Designing a minibinder against a glutaredoxin

Target, the glutaredoxin from Desulfomonile tiedjei: MTDAAHHEEELNDSPDAVLVEVICERYHCVMYDYAITTVEFVAEDFEKAVRVRPVVRRGNRENAERFFELCKRNGRHLSVPTILIDGKVVFTDVPGPEELRKAIEQALDARKSVADLG

Starting design, a minibinder of 82 residues: PFHFLRDMARDDALRFVRRLLRYLRRIARHVERHGTFPHQEGILRGPDYSPEEERRYQRRQYEDIKDMIRELERHERELEAQ

In silico complex, binder last:
């Protein structure tokens, strides 16, 4: 987290946005740096349709609660790096950008299909 | 690592490599200047380690960053030569 001087972030809290979460440590970890960079690189192409959120393993209360919820939902203790899309584990290693793009597109298409049936 | 670069369009691969290099170089420069990693917002730095263990961990992380920068610089040169 190298941009400590800039704290303003525009978060898209739209319930329609695909949520990409990256499990990280509370201490510095190069595998997280690699994972978050890959996710942000791909997510930029989707603008507000995709939201990226780190989940700090053993962080503050909100992060700890989210981490526990994600572990419970996915039936396992989540490690670094783990990338989740809409609360489901998709990668447990850092994927290439194209692999990640396809996973995000599938999530977007799945949301669209559900909306069309409604 | 980074085998997926072969499957990316050249300009996309360069953009990715340069983005990761920019990020890692910033961290490396901070460590070189201050002797410690940048403070992560919302995260307390490790009371879980003894001072010696923390120093050893930080030194290893810094070396891993430098190794990754070197790998990415090689890939950048190869991509630029295409």

The site was a helical stretch of the target from V30 to E44, together with the loop from R26 to C29 and the more distant R58, G96 and P97. It offered nonpolar surface at V30, Y34, F41 and P97, and acidic side chains at D33, E40 and E44. Every structure and binding effect described here was predicted by computation, and none was measured. Each round edited the best design so far, called the incumbent.

1. The edit E41->D, in a binder loop, left the ranking about where it was. Neither the glutamate nor the shorter aspartate made lasting contact with the target, so the interface probably had little means of telling them apart. The starting design remained the incumbent.

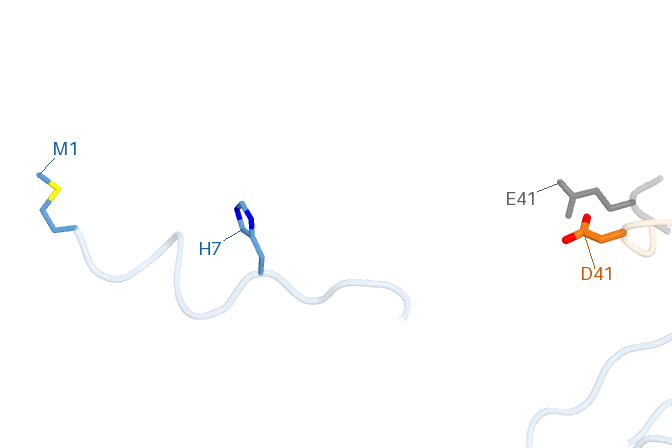
E41->D with target M1 and H7, showing the old side chain in gray, the new one in orange and the target's residues in blue. Dashes in these pictures mark polar contacts in a single prediction; the text goes by what most predictions agree on, which may be fewer bonds.

2. F2->W, in the binder's N-terminal loop, came out behind in the prediction and was dropped. Both rings lay against target Y34, so the contacts did not explain the loss. The larger indole may have fitted less comfortably while reaching no new partner.

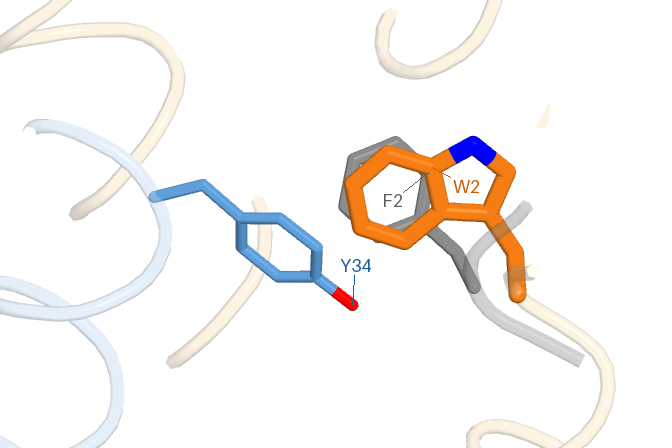
F2->W beside target Y34.

3. Y23->R, in the binder's second helix, was expected to enhance affinity. The tyrosine had hydrogen-bonded to target D33 and rested against D33 and I36. Arginine gave up I36 but stayed against D33 and formed a salt bridge with it. Pairing a positive charge with this carboxylate was apparently worth more than the neutral hydrogen bond and the lost packing. This design became the incumbent.

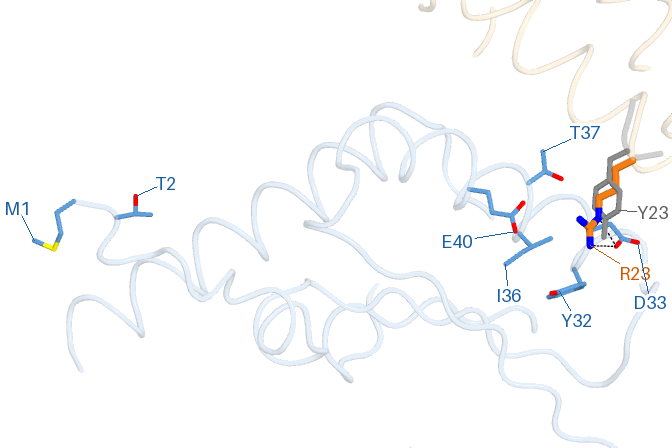
Y23->R with nearby target residues, including D33, I36, T37 and E40.

4. With F4->V, in the binder's first helix, the design ranked lower. Phenylalanine had covered target G96 and P97, whereas valine reached only G96. Binder F16 also lost P97 while picking up target T37, and binder M68 lost target Y34. Aromatic rings stack well on proline, and uncovering P97 was a plausible cause of the decline. F4 was kept.

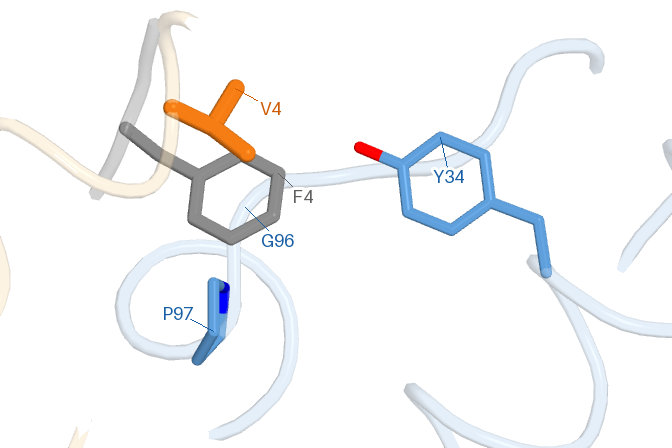
F4->V with target Y34, G96 and P97.

5. P38->L, in a binder loop, was predicted to be tolerated, without any gain. Proline had sat against target H28, which leucine only grazed, and binder I27 lost its contact with that histidine too. Some loosening around H28 thus seemed to cost little. The incumbent stood.

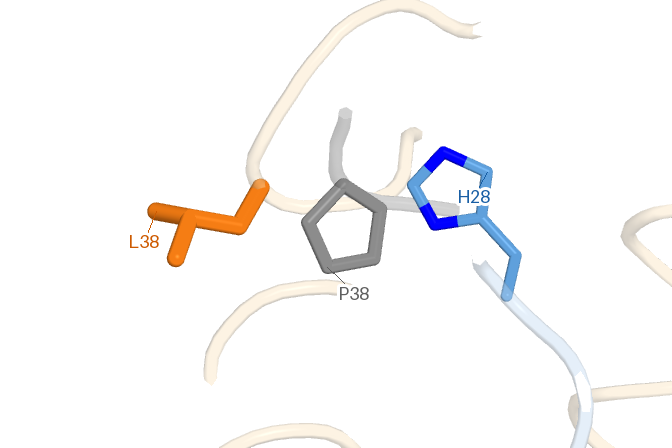
P38->L beside target H28.

6. I65->L, in the binder's third helix, made no appreciable difference in silico and was not adopted. Leucine leaned on target V30 just as isoleucine had. The two are equal in size and similarly hydrophobic, and moving the branch point brought no new surface within reach.

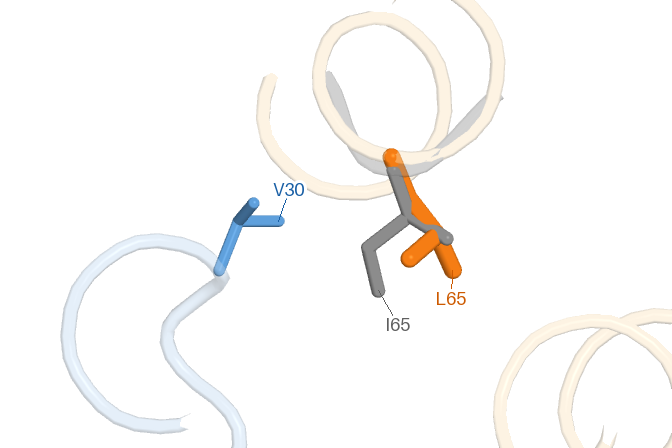
I65->L beside target V30.

7. I65->F outperformed the incumbent in silico. Where isoleucine had met only target V30, phenylalanine spread across H28, C29, V30 and D33. Binder Q40 also gained a hydrogen bond to the backbone of target Y27. Since leucine had changed little, the benefit probably came from the ring's greater reach and broad face, which could fill space that the aliphatic side chains left open. The new incumbent carried both R23 and F65.

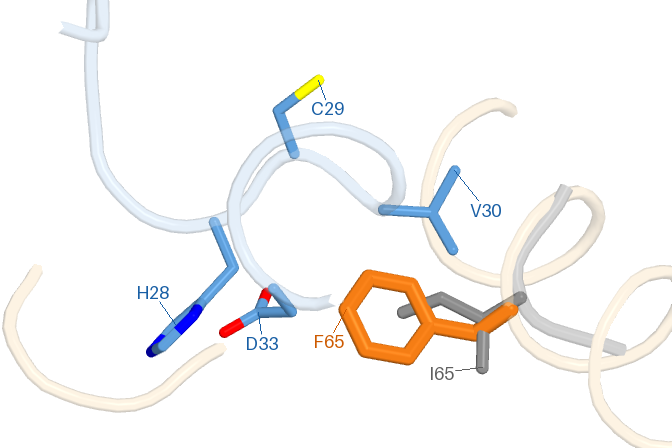
I65->F with target H28, C29, V30 and D33.

8. After I43->Q, in a binder loop, the design ranked about level with the incumbent. Isoleucine had packed against target R26 and R58, while glutamine merely brushed these and Y27. Arginines have nonpolar stems but charged tips, so a polar neighbor may have suited this patch as well as a hydrophobic one. I43 stayed.

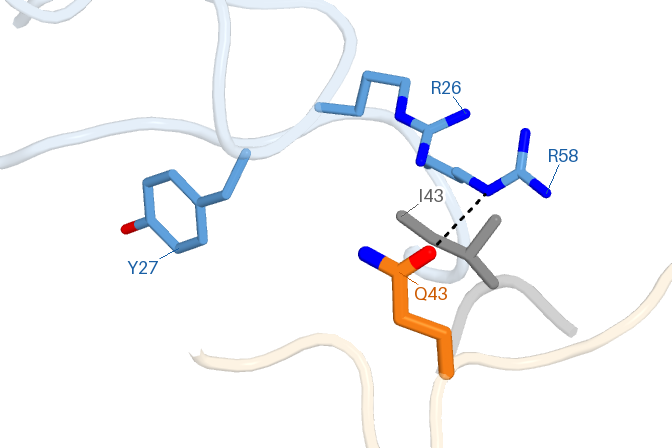
I43->Q with target R26, Y27 and R58.

9. P38->D came out neither ahead nor behind in the prediction. Aspartate replaced the proline's packing on target H28 with a hydrogen bond, and binder H39 came to rest on target Y27. A carboxylate must shed water to make such a bond, which may have cancelled the benefit. As with leucine, the edit was not carried forward.

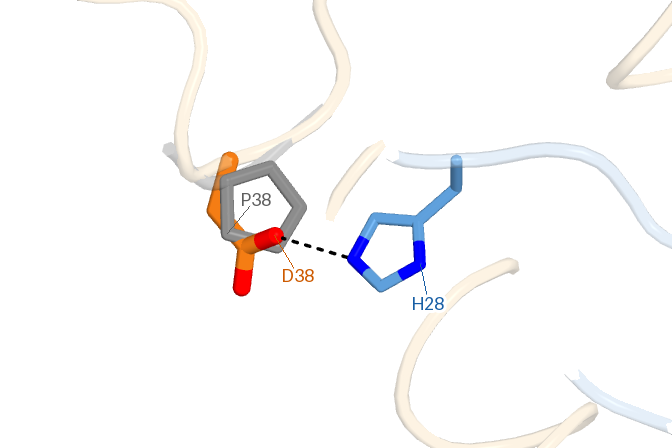
P38->D beside target H28.

10. R15->I, in the binder's second helix, was predicted to be neutral. Isoleucine lay against target F41, as arginine had. Binder R19 lost its packing on target E40 and F41, and binder H39 gained contact with target Y27. The positive charge at position 15 appeared dispensable, but removing it earned nothing, and the incumbent was retained.

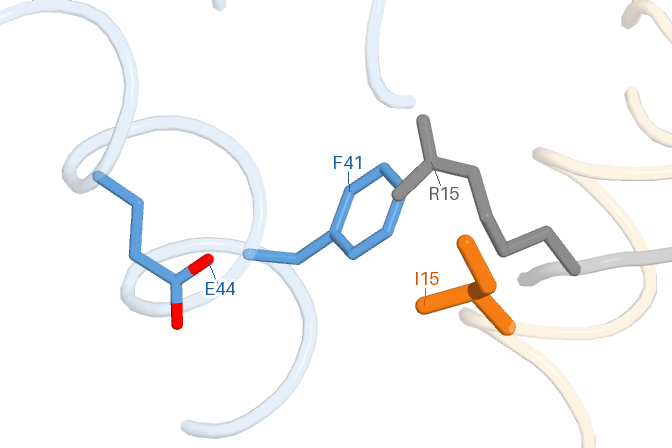
R15->I with target F41 and E44.

11. R15->V had no clear effect on the ranking and was set aside. Even the small valine reached target F41, and binder R19 again withdrew its packing from target E40 and F41. A short nonpolar group was seemingly enough to stand in for the arginine.

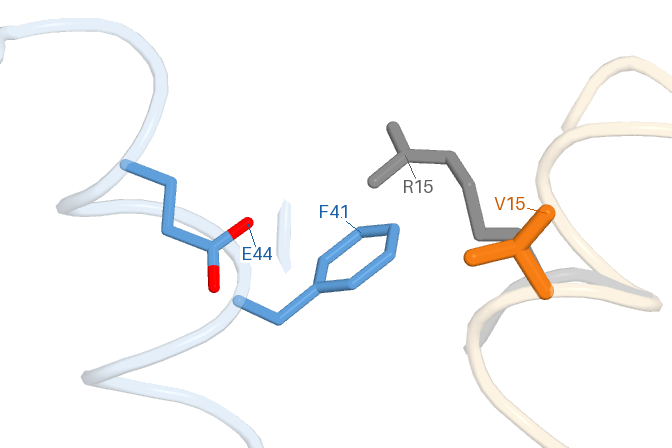
R15->V with target F41 and E44.

12. D12->Q, also in the second helix, was expected to leave affinity essentially unchanged. Aspartate had only skimmed target F41, and the longer, uncharged glutamine settled against it. Binder M8, R15, F16 and R19 already surrounded that ring, so further cover may have had little to add. D12 remained.

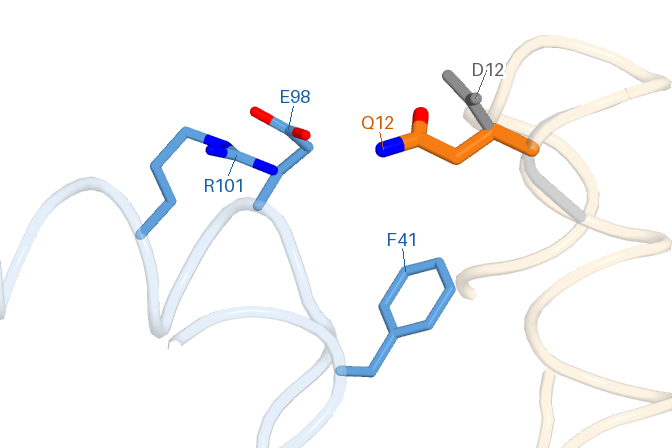
D12->Q with target F41, E98 and R101.

13. R15->F performed on a par with the incumbent in silico and did not replace it. The new ring took over the arginine's contact with target F41, and elsewhere binder L24 closed in on target V30. An aromatic partner for F41 did no better here than the aliphatic ones, suggesting that the position was not selective about shape.

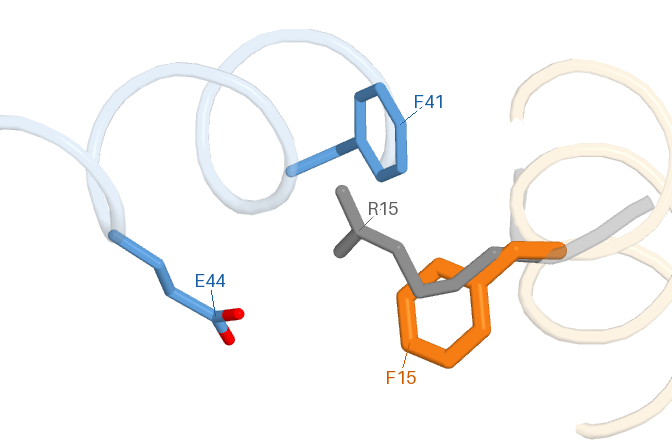
R15->F with target F41 and E44.

14. L24->F, in the second helix, was predicted to be damaging. Leucine had made only glancing contact with target V30 and D33, whereas phenylalanine pressed on V30 and Y34. Its neighbors rearranged: binder F16 lost target Y34, binder I27 moved from target H28 to D33, and binder F37 moved from H28 to V30. Binder R23 gained a salt bridge with target E40. The ring probably crowded the interface, displacing contacts worth more than those it created. L24 was kept.

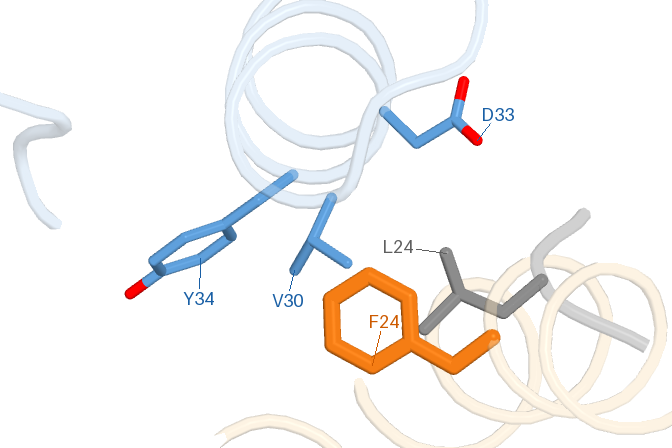
L24->F with target V30, D33 and Y34.

15. R15->K ranked much the same as the incumbent, which stayed in place. Lysine preserved both the positive charge and the packing on target F41. Every side chain tried at this position touched that ring and fared alike, consistent with a modest nonpolar contact that many residues could supply.

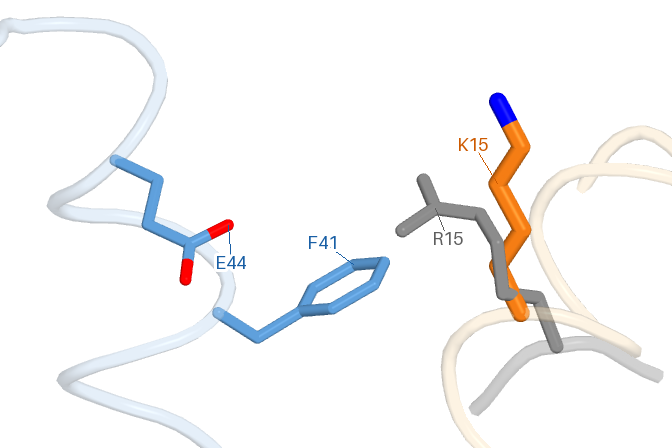
R15->K with target F41 and E44.

16. I27->L, in the second helix, underperformed by a wide margin in silico and was discarded. Leucine kept the isoleucine's contact with target H28 and added D33, but binder Y57 lost its hydrogen bond to the H28 backbone. The different branching may have nudged the target loop or crowded the carboxylate paired with binder R23, although the contacts alone did not account for so large a drop.

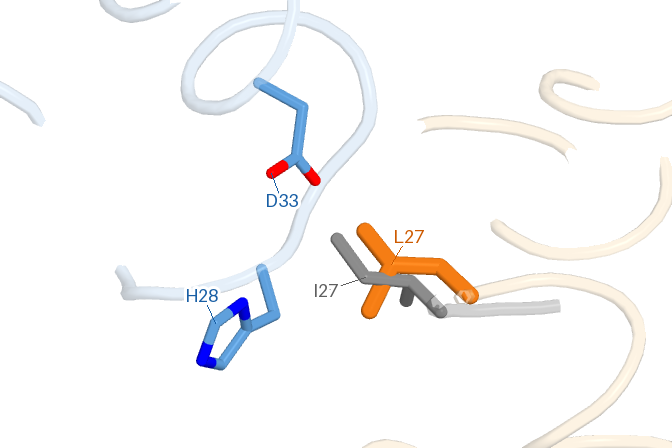
I27->L with target H28 and D33.

The best design overall came from round 7 and carried Y23->R/I65->F. It came out far ahead of the start in the prediction, with a confidently modelled interface.

Final design: PFHFLRDMARDDALRFVRRLLRRLRRIARHVERHGTFPHQEGILRGPDYSPEEERRYQRRQYEDFKDMIRELERHERELEAQ

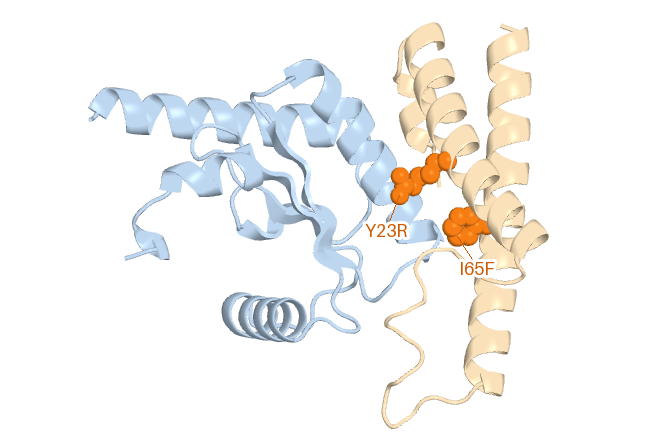
The whole final complex, with the target in pale blue, the binder in pale orange and the side chains changed from the start as orange spheres.

For this target, the predictions favored arginine at binder position 23, paired with target D33, and phenylalanine at 65, spanning target H28, C29, V30 and D33. They also favored keeping phenylalanine at 2 against target Y34 and at 4 over target G96 and P97, along with leucine at 24 and, especially, isoleucine at 27 beside target H28.

Other contacts were never tested by an edit. Binder M8, F16, L20 and M68 supplied nonpolar cover along target V30, Y34, F41 and P97. Binder R19 and E54 formed salt bridges with target E44 and R26, respectively, and binder Q40, Y57 and Q61 hydrogen-bonded to the target backbone between Y27 and V30. Binder positions 12, 15, 38, 41 and 43 accepted the substitutions tried, with no predicted gain.

The changes to avoid, by these predictions, were extra bulk at binder positions 2 and 24, a small side chain at 4, and even the conservative switch to leucine at 27. Added contact was favored only where the surrounding interface appeared able to accommodate it.